The target is an Ig-like domain-containing protein from Klebsiella pneumoniae: MAQHTGPLTSGGLTNDATPALSGTAEAGSTVTIYDGSTVLGTAVADEDGHWRFTPDPLGEGEHRLSTTVTDVAGNTSGHSPDFVLTVDTTVSPVSDLQVSATCR

The starting design is a 91-residue minibinder: MSSNYDIPPEELNDYIQKEGGPEEWLEFRKGVKDEIERRVAAAVAANGLDADAAAALKQRYKKEIARERMREFRPEVREKIEERRRAASSS

The binder's first helix lies against target strands bearing Thr42, Val44, Arg52 and Phe53. Its second reaches target Gly28, Thr30 and the loop around Val72, while its third faces the target's acidic Glu26, Asp46 and Glu47. All structures here are computed, so every effect on binding is a prediction rather than a measurement.

Trial 1: What does E10Q/N13T/I16V do to the starting design? Binder Glu10 hydrogen-bonds to target Thr54, binder Asn13 to the target backbone at Val44 and Arg52, and binder Ile16 rests against that valine.

Prediction: The modelled interface improves, making this the running best. Gln10 adds contacts with target Arg52 and Phe53, while Thr13 and Val16 keep their predecessors' partners. Shorter side chains may let the helix settle closer, though no substitution can be credited alone.

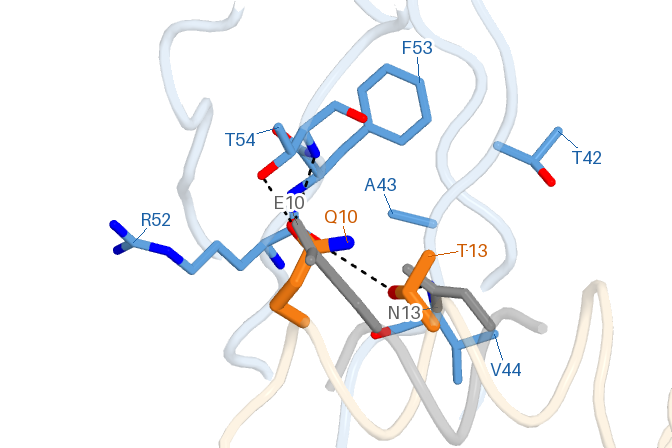
N13T and E10Q, with old side chains in gray, new ones in orange, and target residues including Val44, Arg52 and Thr54 in blue. These views use one predicted model apiece and draw its polar contacts as dashes; some don't hold up in repeat predictions, and the text doesn't count them.

Trial 2: What follows from W25F/P75A? Binder Trp25 touches target Gly28 and Val44 and hydrogen-bonds to Thr30; binder Pro75 has no lasting target contact.

Prediction: Predicted affinity is higher, and both substitutions are kept. Phe25 retains only the contact with target Val44, so the contacts do not explain the gain. Alanine may favor the third helix.

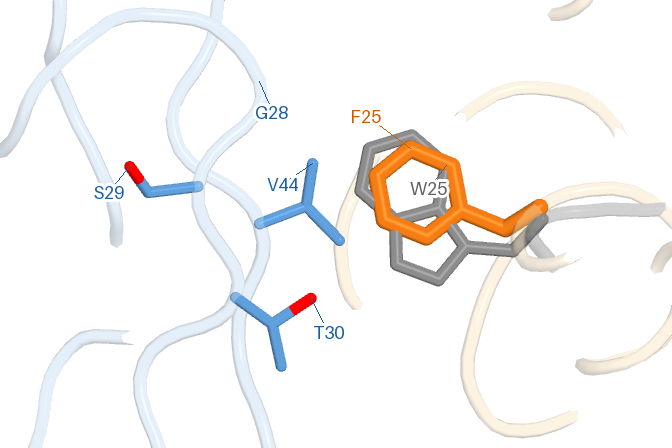
W25F beside target Gly28, Thr30 and Val44.

Trial 3: How does Q17D/R29H/V32I fare? Binder Gln17 hydrogen-bonds to the target backbone at Thr42, as binder Arg29 does at Gly28, Thr70 and Asp71. Binder Val32 meets target Val72.

Prediction: The modelled interface deteriorates, and the running best stands. Asp17 hardly reaches target Thr42, His29 keeps only the Gly28 backbone bond, and both His29 and Ile32 touch target Val72. The missing hydrogen bonds are a plausible cause.

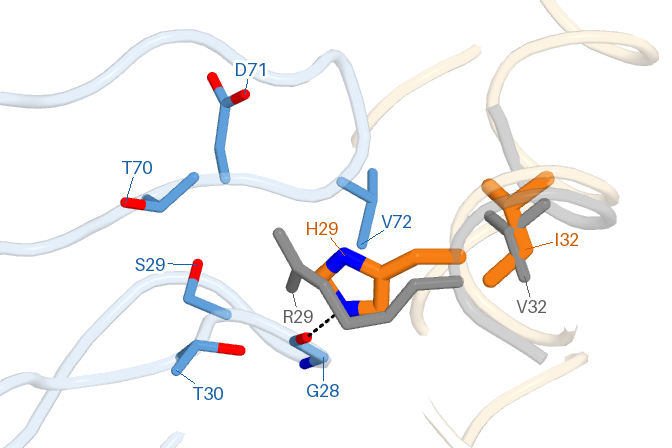
R29H and V32I near target Gly28, Asp71 and Val72.

Trial 4: What about Q17N alone? Besides bonding to the backbone of target Thr42, binder Gln17 leans on target Phe53.

Prediction: Predicted affinity is higher, so Asn17 joins the running best. It hydrogen-bonds to both backbone and side chain of target Thr42. The shorter amide seems well placed, and unlike the similarly sized aspartate it can donate a hydrogen bond.

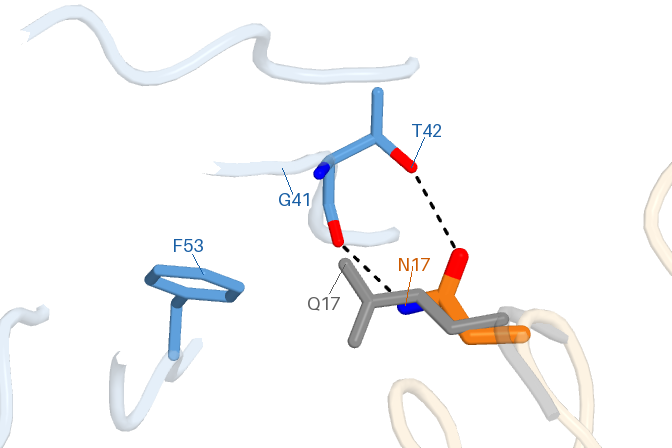
Q17N with target Thr42 and Phe53.

Trial 5: Where does P9R/N17Q lead? Binder Pro9 sits against target His50 and Trp51, and binder Asn17 holds target Thr42.

Prediction: The modelled interface deteriorates sharply, and neither substitution is kept. Arg9 gains a salt bridge to target Asp46, but binder Gln17, Gln10 and Thr13 all lose hydrogen bonding. Undoing Q17N probably costs something, and replacing proline may also shift the first helix.

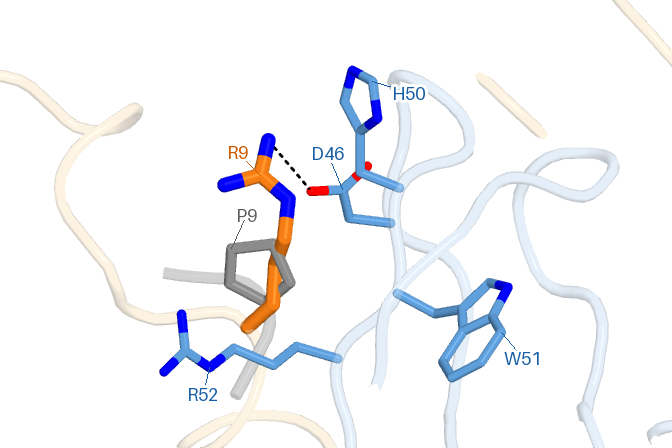
P9R near target Asp46, His50 and Trp51.

Trial 6: What happens with R67H/R71K/R74A? These third-helix arginines all touch target Glu47, and Arg74 forms salt bridges with it and target Asp46.

Prediction: Predicted affinity is lower, so the arginines stay. His67 and Lys71 still contact target Glu47, but Ala74 scarcely does. Losing the salt bridges to this acidic patch is the likeliest reason, though it is not isolated.

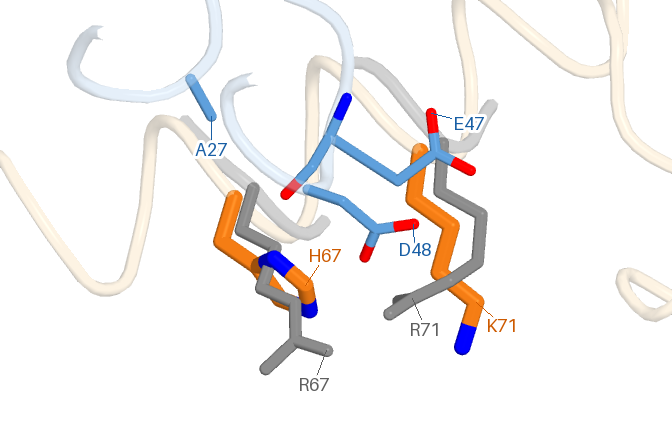
R67H and R71K facing target Glu47 and Asp48.

Trial 7: What does R29L do? Binder Arg29 lies against target Thr30 while bonding to the target backbone at Gly28, Thr70 and Asp71.

Prediction: The modelled interface deteriorates, and Arg29 remains. Leu29 touches only target Val72, and binder Phe25 loses target Thr30. A hydrocarbon apparently cannot stand in for a guanidinium group that donates hydrogen bonds to backbone carbonyls.

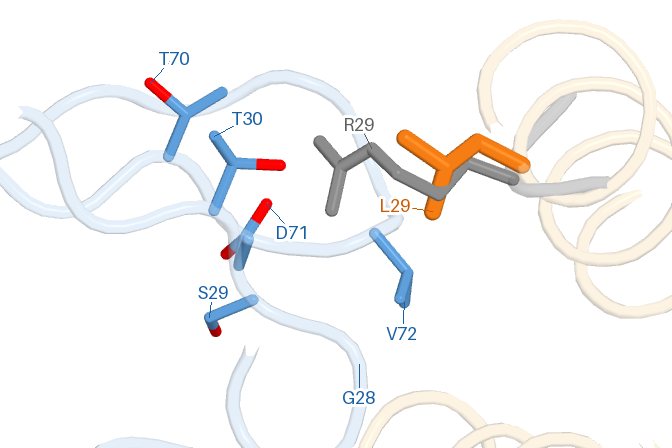
R29L among target Gly28, Thr70, Asp71 and Val72.

Trial 8: And K63R? Binder Lys63, on the third helix, rests against target Glu26.

Prediction: Predicted affinity is essentially unchanged, and the running best keeps lysine. Arg63 only grazes target Glu26, suggesting that close contact here matters little, at least with the charge preserved.

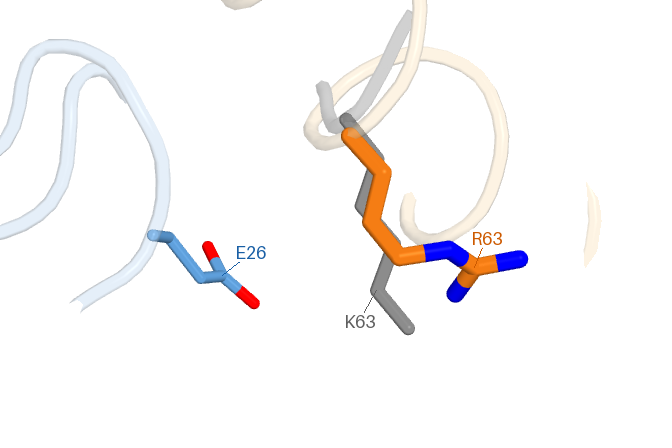
K63R beside target Glu26.

Trial 9: What comes of L12Y/F25D/R29E/M70L? Binder Leu12 and Phe25 flank target Val44, binder Arg29 makes its backbone bonds, and binder Met70 spans target Ala27, Gly28, Asp46 and Glu47.

Prediction: Predicted affinity is far lower, and the set is discarded. The binder cannot be placed reliably, so its new contacts are unknown. Carboxylates facing a nonpolar patch and backbone carbonyls are plausible culprits.

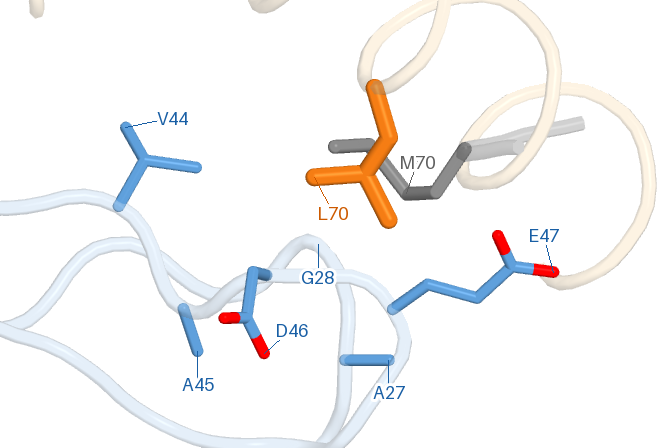
M70L with target Ala27, Gly28, Asp46 and Glu47.

Trial 10: How does L12A/R67K compare? Binder Leu12 covers target Val44 and Asp46, while binder Arg67 touches target Glu47.

Prediction: The modelled interface deteriorates greatly, leaving the running best in place. Lys67 adds a salt bridge to target Asp48, but Ala12 hardly reaches target Val44, and binder Pro9 and Gln10 lose packing. Leucine's bulk may help seat the whole first helix.

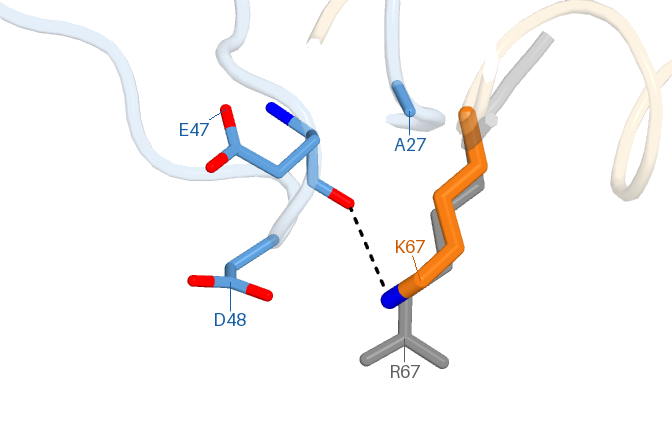
R67K near target Glu47 and Asp48.

Trial 11: What should we expect from N17Y/F25V/R67H? Binder Asn17 bonds to target Thr42, binder Phe25 lies on target Thr30 and Val44, and binder Arg67 meets target Glu47.

Prediction: Much lower predicted affinity rules this set out, and no dependable binding arrangement emerges. His67 allowed one in trial 6, so suspicion falls on the bulky Tyr17 or the small Val25.

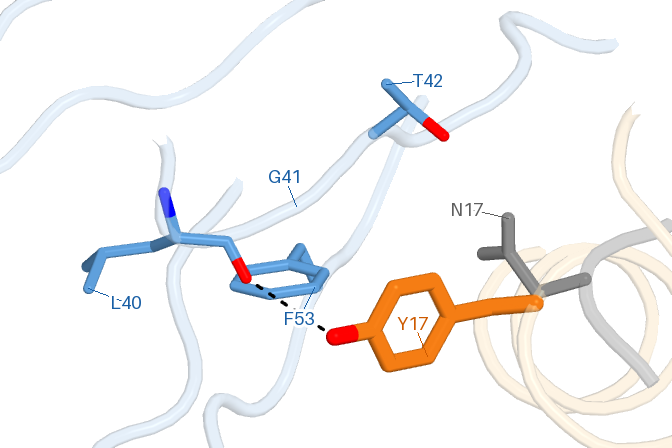
N17Y beside target Thr42 and Phe53.

Trial 12: What is the effect of Q10M/R29Y? Binder Gln10 touches target Arg52 and Phe53 and bonds to Thr54; binder Arg29 bridges the target backbone at Gly28, Thr70 and Asp71.

Prediction: Predicted affinity is far lower, and the pair is dropped. The binder's position is too uncertain to read contacts from, but disrupting hydrogen bonds on two helices at once could account for the result.

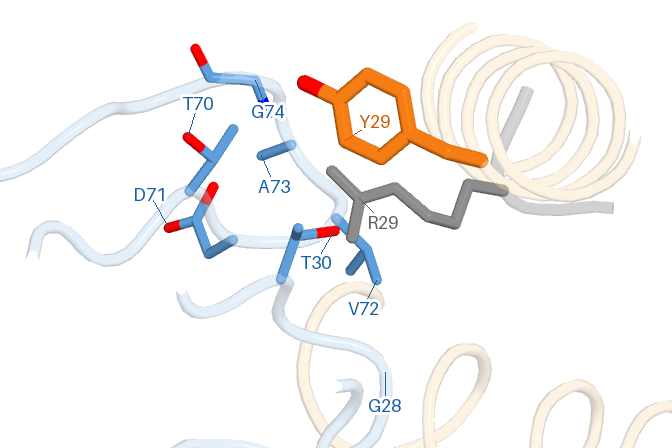
R29Y near target Gly28, Thr70 and Asp71.

Trial 13: What does P8S/A51E/Q59A/S91Q bring? Binder Pro8 and Ser91 lie in loops, Ala51 and Gln59 in its third helix, and none consistently touches the target.

Prediction: The modelled interface improves, and all four enter the running best. The new residues make no lasting target contact either, and binder Arg74 loses its salt bridge to target Asp46. Contacts leave this gain unexplained; an effect on the binder's own fold is possible.

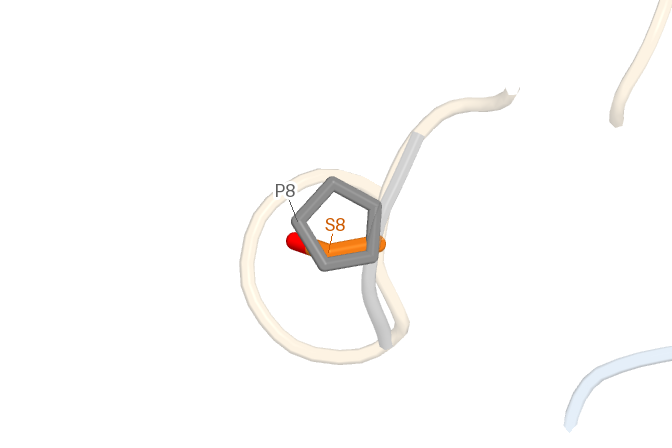
P8S, with no target residue near enough to show.

Trial 14: How about Q10R/R29M? Binder Gln10 engages target Arg52, Phe53 and Thr54, and binder Arg29 still bonds to the target backbone.

Prediction: The modelled interface deteriorates severely, so neither is adopted. Arg10 touches only target Arg52, a like charge, and Met29 merely brushes target Gly28, Thr30 and Val72. Lost hydrogen bonds at both positions probably contribute.

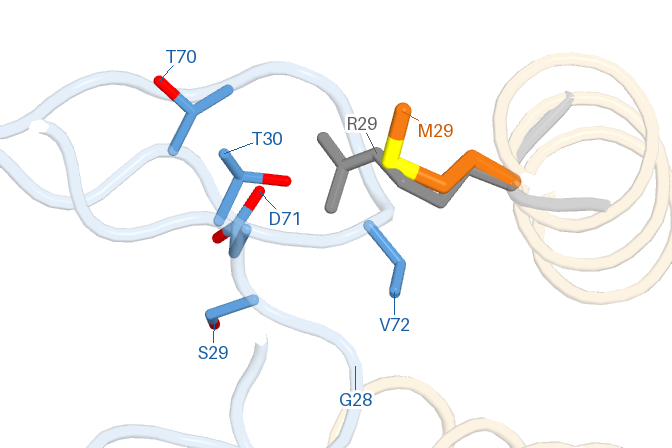
R29M among target Gly28, Thr30 and Val72.

Trial 15: What results from E37N/K58R? Binder Glu37 and Lys58, on the second and third helices, have no regular partner on the target.

Prediction: Predicted affinity holds about level, and the running best stands. Asn37 and Arg58 also stay out of the interface, which may be why.

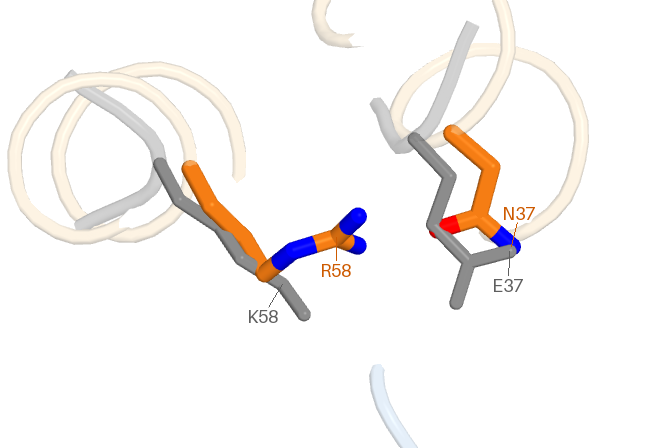
K58R and E37N, with no target residue within drawing range.

Trial 16: What does V32A do? Binder Val32, on the second helix, sits against target Val72.

Prediction: The modelled interface is about as good as before, and valine is retained. Ala32 still touches target Val72. Binder Phe28 gains contact with target Gly28 and Val72, perhaps offsetting binder Arg29's loss of its Gly28 bond.

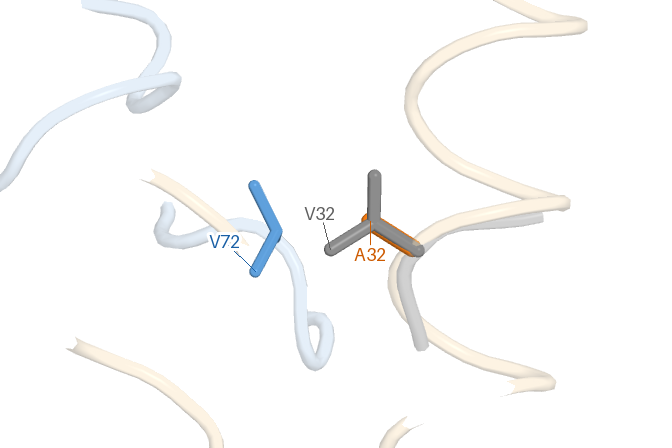
V32A beside target Val72.

The overall best comes from trial 13 and carries P8S/E10Q/N13T/I16V/Q17N/W25F/A51E/Q59A/P75A/S91Q. Its interface is confidently modelled, with predicted affinity far higher than at the start: MSSNYDISPQELTDYVNKEGGPEEFLEFRKGVKDEIERRVAAAVAANGLDEDAAAALKARYKKEIARERMREFRAEVREKIEERRRAASSQ

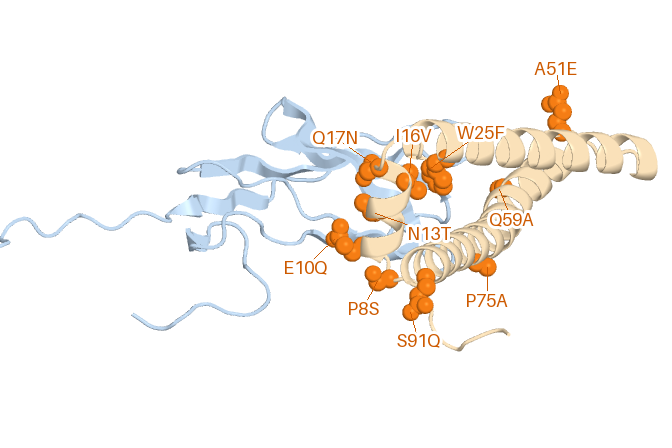
The final complex, with the target pale blue, the binder pale orange and side chains that differ from the start as orange spheres.

What, then, does this target want? The predictions favor compact polar side chains along the binder's first helix: Gln10, Thr13 and Asn17, hydrogen-bonding to target Thr54, the Val44 and Arg52 backbone, and Thr42, respectively. Beside them, they favor nonpolar cover for target Val44 from binder Leu12, Val16 and Phe25, with binder Pro9 against target His50 and Trp51.

They also favor arginine at binder position 29, bonding to the target backbone; every design that replaces it has lower predicted affinity. Basic residues on the third helix, including Lys62 and Arg74, appear to suit the target's acidic loops, while binder positions 32 and 63 tolerate some change. The predictions argue against replacing Arg29 and, on evidence from combined substitutions only, against shrinking Leu12, removing the ring at 25, putting an acidic or bulky residue at 17, or stripping positive charge from the residues facing target Glu47.